# A helical minibinder against Ycf54

A phenylalanine, with a second one right beside it, gives this site on Ycf54 from Corallinales its character. Around the pair lie charged helical side chains, a short stretch of strand and several loops. The starting design, a 79-residue minibinder, faced them with its second and third helices.

Target sequence: MKRYYFLIATTDFLFFQEPIEEILRERMRHYLSIEKSLDFCLTTNLDFLDTPSLKQIKENIVTPSAAVVSLNPKFIDWLKLRVRYGITGSFTSLSFQQQNSILLVS

Starting binder: MSIEERMRALLRRIAASRGDAEEFRARRERYRREIKRLAEEFRRSGGGGVQEFYRLAFQALAAYREQSEEAEREEAAAQ

Predicted complex (target, then binder):
């Protein structure tokens, strides 16, 4: 059981306005250069919000959205300062398969 | 072809240019414009399948940028 942290923003914002793919690519390159396992991903699949503890967040998402999910809470906190209006939170899971996966979409 | 199918085809074309920097450079601006155009078209359509479309769109953007960096490295090495 691991705790995952997330930031959610609209797909329109992440694709057109915030260079999230470049940010994640640069972080991935740094991890690879120091031989560190990747601990974050970008996903358009928000099924992890289908838990009772996240019901209110899910209900507030009325526009197509995507998430950056990470095991590192400080990275998500840093992203929130950059994105400014993203929705953040956390959840625990045994089955979330993206803690070591390649970054951009599952 | 649907907008989703067109984005998938675009991703395949960008991926197929791997290892051929000259071909990629010749089409680089076209790829960038097509990625953006398809995403704008999809947004206006109001259609379903948003998860899959944007999964493909982010993959296409990532492939485009990876190939751009590869092409730049090969150009620099030729200097």
């Amino acid at each position: 059981m691991k705790r995952y942290y997330f930031l959610i923003a609209t797909t329109d914002f992440l694709f057109f306005q915030e260079p999230i793919e470049e940010i994640l690519r640069e972080r991935m390159r740094h991890y690879l250069s120091i031989e560190k396992s990747l601990d974050f991903c970008l996903t358009t699949n928000l099924d992890f919000l289908d838990t009772p503890s996240l019901k209110q967040i899910k209900e507030n998402i009325v526009t197509p959205s995507a998430a950056v999910v990470s095991l590192n809470p400080k990275f998500i906190d840093w992203l929130k300062l950059r994105v400014r209006y993203g929705i953040t939170g956390s959840f625990t899971s045994l089955s979330f398969q993206q803690q070591n996966s390649i970054l951009l979409v599952s | 072809m649907s907008i989703e199918e067109r984005m998938r085809a675009l991703l395949r074309r960008i991926a197929a240019s791997r290892g051929d920097a000259e071909e990629f450079r010749a089409r680089r601006e076209r790829y960038r414009r097509e990625i953006k155009r398809l995403a704008e078209e999809f947004r206006r359509s109001g259609g379903g399948g948003v998860q899959e479309f944007y999964r493909l769109a982010f993959q296409a953007l990532a492939a485009y940028r990876e190939q751009s960096e590869e092409a730049e490295r090969e150009e620099a090495a030729a200097q």

Every structure and change in binding described here came from computer modelling, and none was measured. Mutations always refer to the binder, and each variant was compared with the working design, the best one up to that point.

## 1. R43A, Q51R and E69W

Binder Arg43 and Glu69 formed salt bridges with target Asp12 and Arg29, while Gln51 made a backbone hydrogen bond to target Thr44. The variant was predicted to be a much weaker binder. It could not be placed reliably on the target, perhaps because both ion pairs had gone at once.

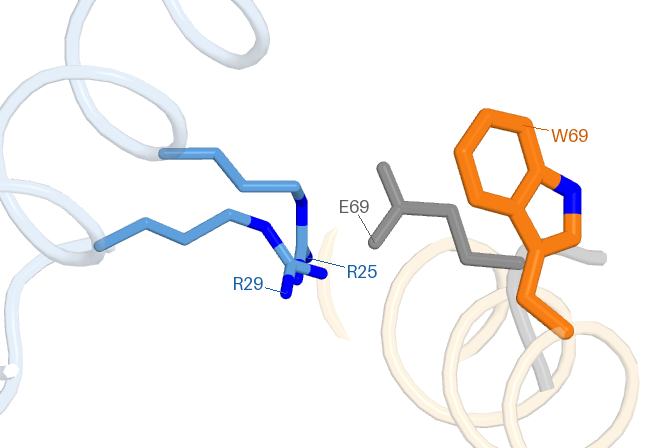
E69W laid onto the earlier pose near target Arg25 and Arg29, with the old side chain gray, the new one orange and target residues blue. Each close-up shows one of several predicted models, with close polar atoms joined by dashes; the text follows the consensus of the predictions, so the two can differ.

## 2. A39G, Q51L and E66D

Binder Ala39 rested against target Phe15 and Phe16, Gln51 lay along Thr44 and Asn45, and Glu66 grazed Arg25. With these mutations, modelled binding dropped, and the pose was uncertain. Glycine may have loosened helix 2, and leucine has no polar group to offer the target's loop.

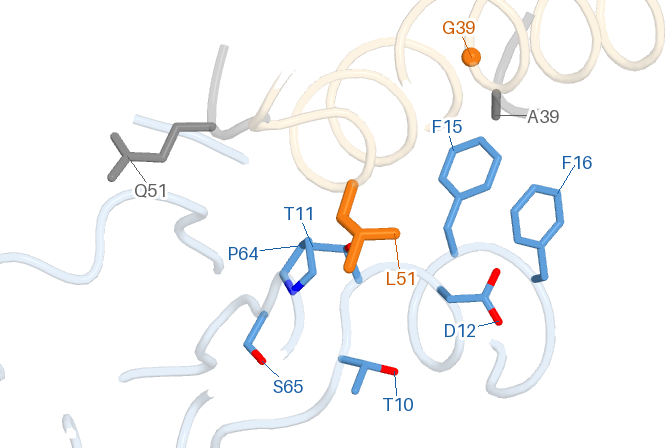
Q51L and A39G laid onto the earlier pose, with target Thr11, Asp12, Phe15, Phe16 and Pro64.

## 3. E40P and E69R

Binder Glu40 leaned on target Phe16, and Glu69 paired with Arg29. The model indicated a greatly weakened interface, with no dependable geometry. Either mutation could be responsible: proline disrupts helices, and the new arginine would face a like charge.

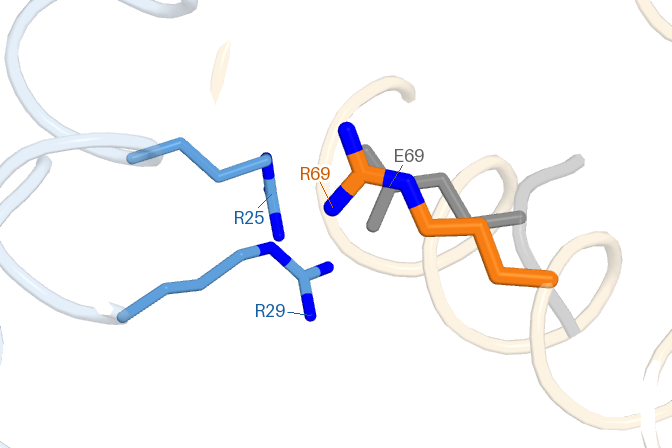
E69R laid onto the earlier pose beside target Arg25 and Arg29.

## 4. A39L and A62L

Both binder alanines sat close to the target, Ala39 against the phenylalanine pair and Ala62 against Glu21 and Arg25. Predicted affinity fell sharply. No convincing complex emerged, possibly because one or both sites lacked room for leucine.

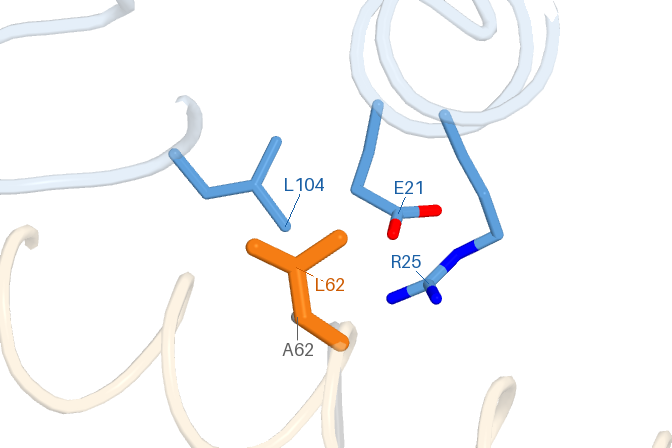
A62L laid onto the earlier pose among target Glu21, Arg25 and Leu104.

## 5. F58W and L61K

On helix 3, binder Phe58 nestled among target Leu14, Phe15, Ile20 and Leu42, with Leu61 also against Phe15. These mutations helped predicted binding, and the variant became the working design.

The binder shifted. Trp58 contacted target Glu21, Leu24, Leu42, Ile102 and Leu103, while Lys61 formed a salt bridge with Glu21 and a hydrogen bond to the Phe15 backbone. Binder Gln51 gained a hydrogen bond to target Thr43, and helix 2 traded some contacts around the phenylalanines. The larger ring probably filled the hydrophobic patch better while lysine satisfied its polar rim, though their contributions were not separated.

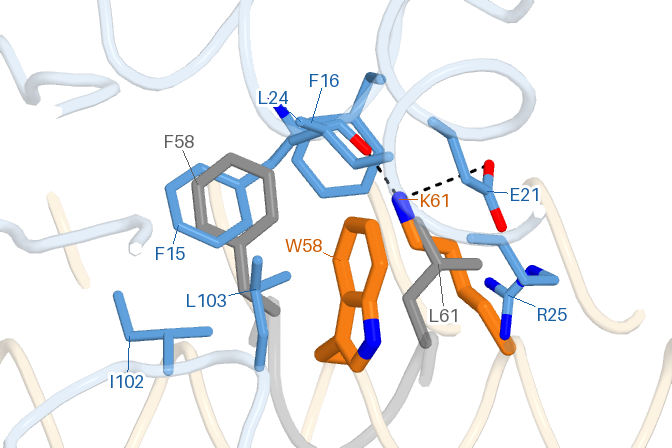
F58W and L61K with target Phe15, Glu21, Leu24, Ile102 and Leu103.

## 6. A62S and E69S

Binder Ala62 now only brushed target Arg25, and Glu69 still paired with Arg29. The double serine variant was a stronger binder in the model and was carried forward. Ser62 hydrogen-bonded to Arg25, which also gained a backbone hydrogen bond with binder Trp58, while Ser69 made no lasting contact. A small hydroxyl near the arginine plausibly outweighed the lost salt bridge.

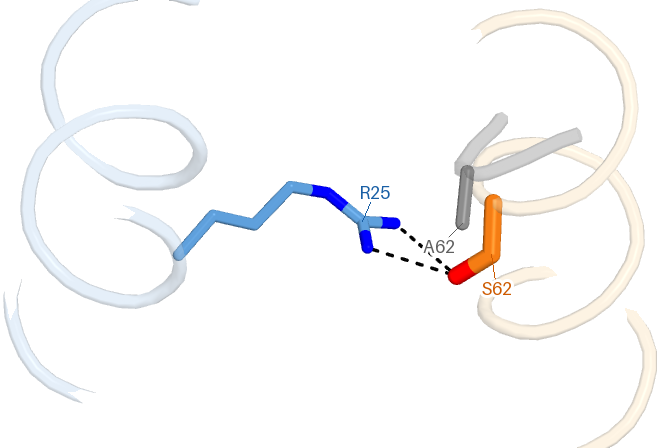
A62S beside target Arg25.

## 7. Y54M and R55K

Binder Tyr54 hydrogen-bonded to target Thr11 and lay against Phe15, Thr44 and Ile102, whereas Arg55 skimmed the loop from Asn100 to Val105. Computed binding dropped steeply, leaving the pose unresolved. Methionine supplies neither ring nor hydroxyl, a likely cost, although the lysine may also have mattered.

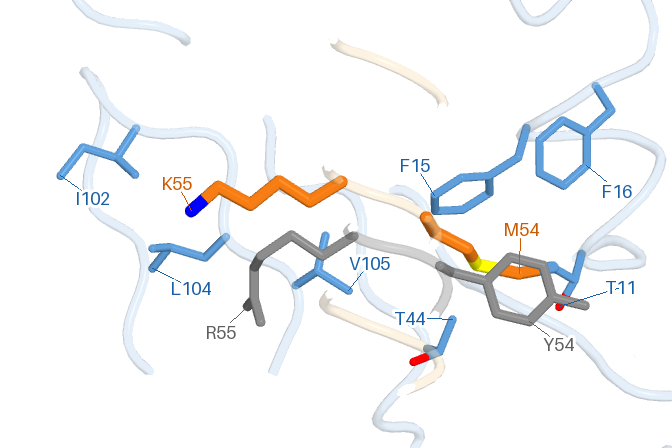
Y54M and R55K near target Thr11, Phe15, Thr44, Ile102 and Val105.

## 8. R32K and R55I

Binder Arg32 had only a glancing contact with target Glu18, as Arg55 did with the Asn100 loop. The model reported a much weaker interface. Lys32 did pair with Glu18, and Ile55 met target Ile102 and Val105. However, binder Gln51 lost hydrogen bonds to Thr43 and Thr44, and Tyr54 left Ile102, so the new contacts seem to have displaced more useful ones.

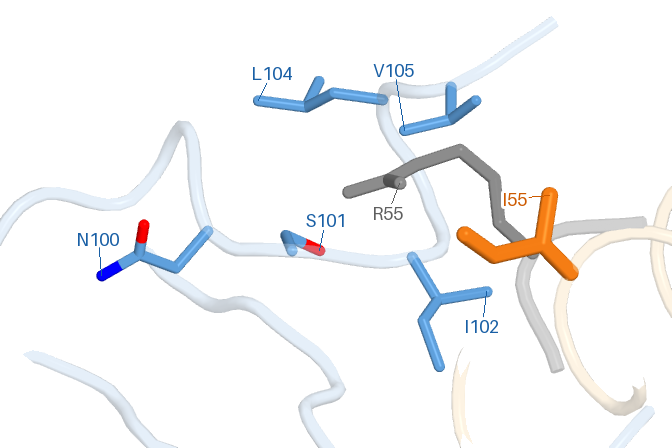
R55I beside target Asn100, Ser101, Ile102, Leu104 and Val105.

## 9. V50P, Q51E and R65H

Binder Val50 touched target Thr44, Gln51 hydrogen-bonded to Thr43, Thr44 and Asn100, and Arg65 paired with Glu22. Expected affinity fell far below that of the working design. Pro50 lost contact, Glu51 retained only its packing with target Ile102, and His65 lay against Arg25 without the salt bridge. Glutamate lacks glutamine's hydrogen-bond donor, which may explain part of the loss.

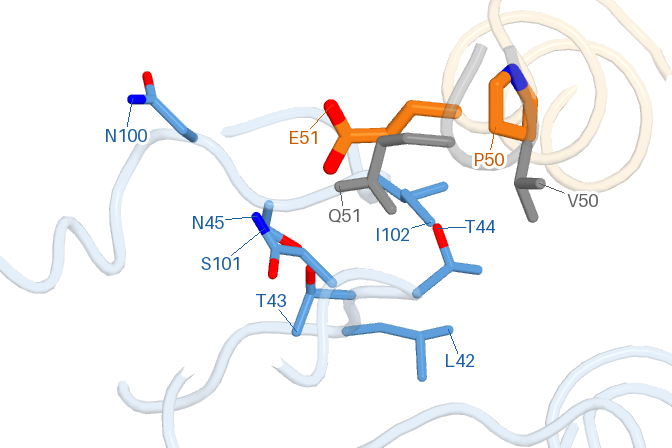
Q51E and V50P with target Thr43, Thr44, Asn100 and Ile102.

## 10. R43T and Q51M

Binder Arg43 formed a salt bridge with target Asp12, and Gln51 held its network around Thr44. The pair of mutations badly hurt predicted binding, and no trustworthy pose was found. Threonine cannot make that ion pair, and methionine probably could not replace the amide's hydrogen bonds.

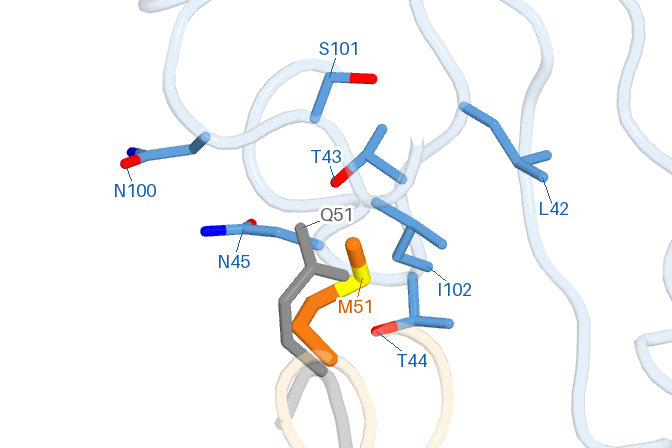
Q51M laid onto the earlier pose near target Thr43, Thr44, Asn100 and Ile102.

## 11. V50Q and Q59M

Binder Val50 and Gln59 rested on target Thr44 and Val105, respectively. This variant was modelled as a weaker binder. Gln50 scarcely reached Thr44, Met59 had no stable partner, and binder Gln51 lost its backbone hydrogen bond to Thr44. The compact valine may have helped seat this end of helix 3.

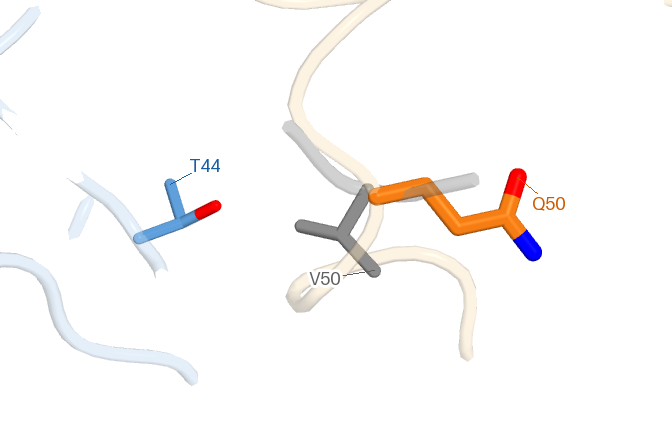
V50Q next to target Thr44.

## 12. Y31T, A57V and S69E

None of binder Tyr31, Ala57 and Ser69 had a persistent contact with the target. Predicted binding rose, making this the working design.

Val57 reached target Phe16, Glu69 restored the salt bridge with Arg29, and Thr31 stayed out of contact. Binder Arg28 also paired with target Glu18, although Tyr54 left Ile102 and Trp58 lost its backbone hydrogen bond to Arg25. Added hydrophobic cover and charge pairing likely outweighed those losses.

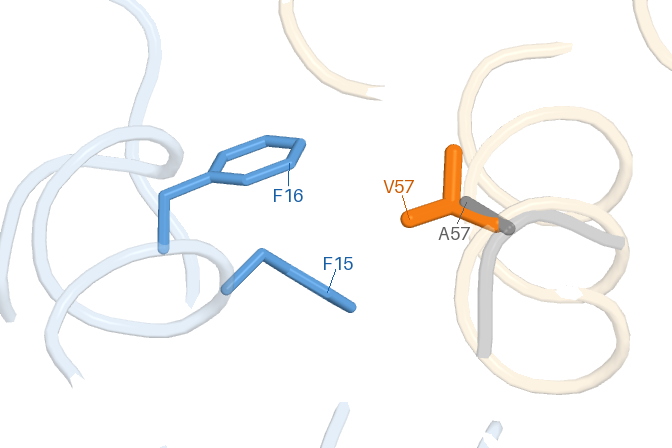
A57V beside target Phe15 and Phe16.

## 13. R28A and R32E

On helix 2, binder Arg28 paired with target Glu18, and Arg32 grazed Phe16. In the model, these mutations weakened the interface. Ala28 lost contact and Glu32 only skirted the phenylalanines. Binder Glu69 gained a salt bridge with target Arg25, but the Lys61–Glu21 and Ser62–Arg25 links broke. Removing positive charge near an acidic stretch of the target may have unsettled the fit.

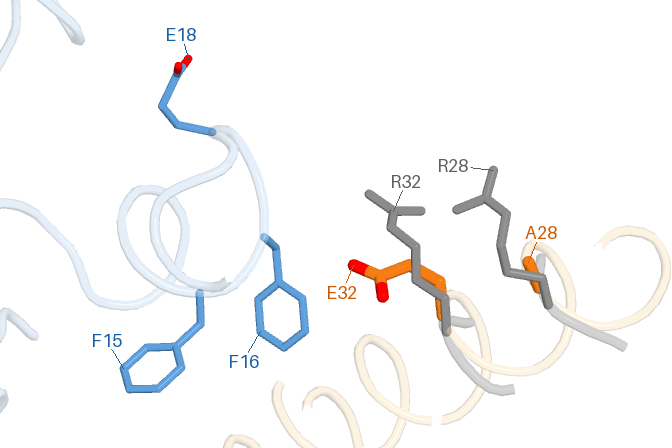
R32E and R28A with target Phe15, Phe16 and Glu18.

## 14. R32L, K36L and R43Y

Binder Arg32 brushed target Phe16, Lys36 lay across that ring and paired with Asp12, and Arg43 touched Pro64. Computed affinity fell markedly, and the binder's placement was unclear. Stripping these positive charges from helix 2, including the partner of Asp12, was a plausible cause.

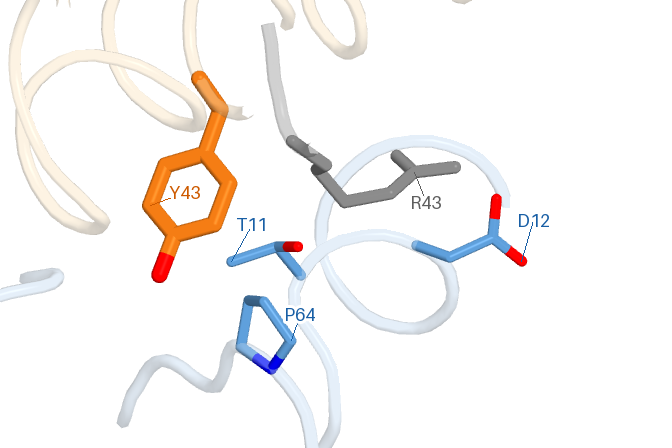
R43Y laid onto the earlier pose near target Thr11, Asp12 and Pro64.

## 15. R32D and K61H

Binder Arg32 was marginal to the interface, whereas Lys61 engaged target Glu21 and the Phe15 backbone. The mutations severely hurt modelled binding. Asp32 made no consistent contact, and His61 lay against Phe16 with neither of lysine's polar links. Binder Gln51 and Trp58 also lost contacts, though Glu66 gained a salt bridge with target Arg29. Histidine, shorter and mostly neutral, was probably a poor partner for Glu21.

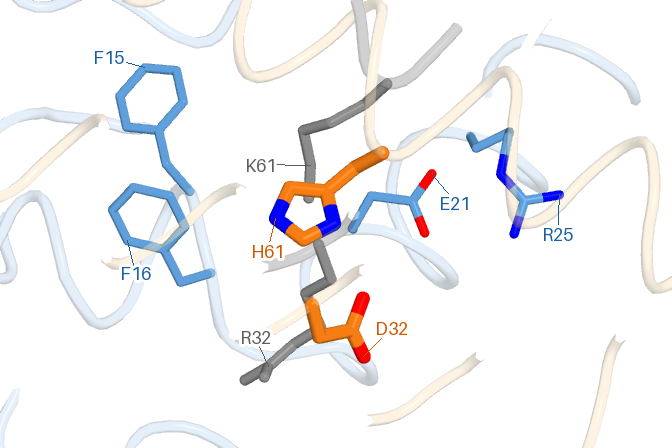
K61H and R32D with target Phe15, Phe16, Glu21 and Arg25.

## 16. I35N and K61R

Binder Ile35 covered target Phe16, and Lys61 linked Glu21 with the Phe15 backbone. The variant was predicted to bind far more weakly and had no well-defined pose. Asparagine would offer the ring less hydrophobic surface, and arginine, despite keeping the charge, may not have fitted where lysine did.

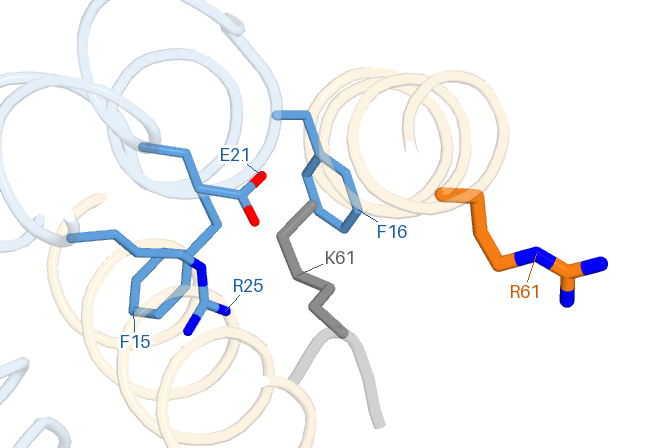
K61R laid onto the earlier pose among target Phe15, Phe16, Glu21 and Arg25.

## What this target wants from a binder

Variant 12 was the best design overall, with a confidently modelled interface and far better predicted binding than the start. It carried Y31T, A57V, F58W, L61K and A62S, with position 69 back at glutamate.

Final binder: MSIEERMRALLRRIAASRGDAEEFRARRERTRREIKRLAEEFRRSGGGGVQEFYRLVWQAKSAYREQSEEAEREEAAAQ

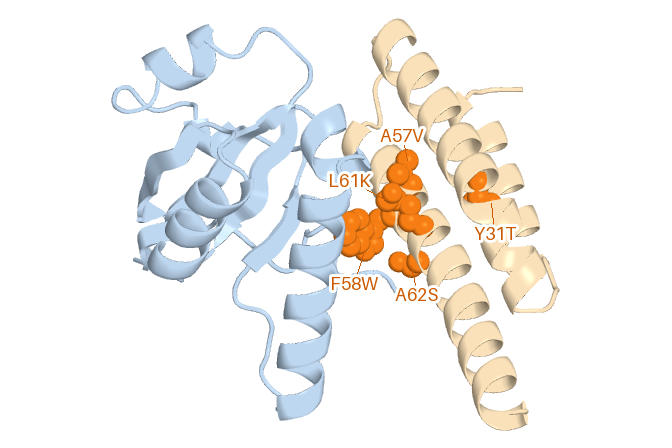
The final complex, with the target pale blue, the binder pale orange and side chains that differ from the start as orange spheres.

The predictions favored a hydrophobic core. Binder Trp58 occupied the patch formed by target Phe15, Leu24, Leu42, Ile102 and Leu103. Tyr54 combined a ring against Phe15 with a hydrogen bond to Thr11, while the aliphatic Ile35, Ala39 and Val57 covered Phe16.

Around this core, they favored well-matched polar groups. Binder Gln51, beside a compact Val50, offered an amide to target Thr43, Thr44 and Asn100, and the small Ser62 offered a hydroxyl to Arg25. Positive Arg28, Lys36, Lys61 and Arg65 met target Glu18, Asp12, Glu21 and Glu22, respectively, and negative Glu69 met Arg29.

Predicted binding suffered in variants that replaced binder Gln51, Tyr54, Arg55 or Lys61, put proline or glycine in the contacting helices, enlarged Ala39 and Ala62 to leucine, or removed positive charge from helix 2. Because every variant combined mutations, these are patterns to avoid rather than verdicts on single residues.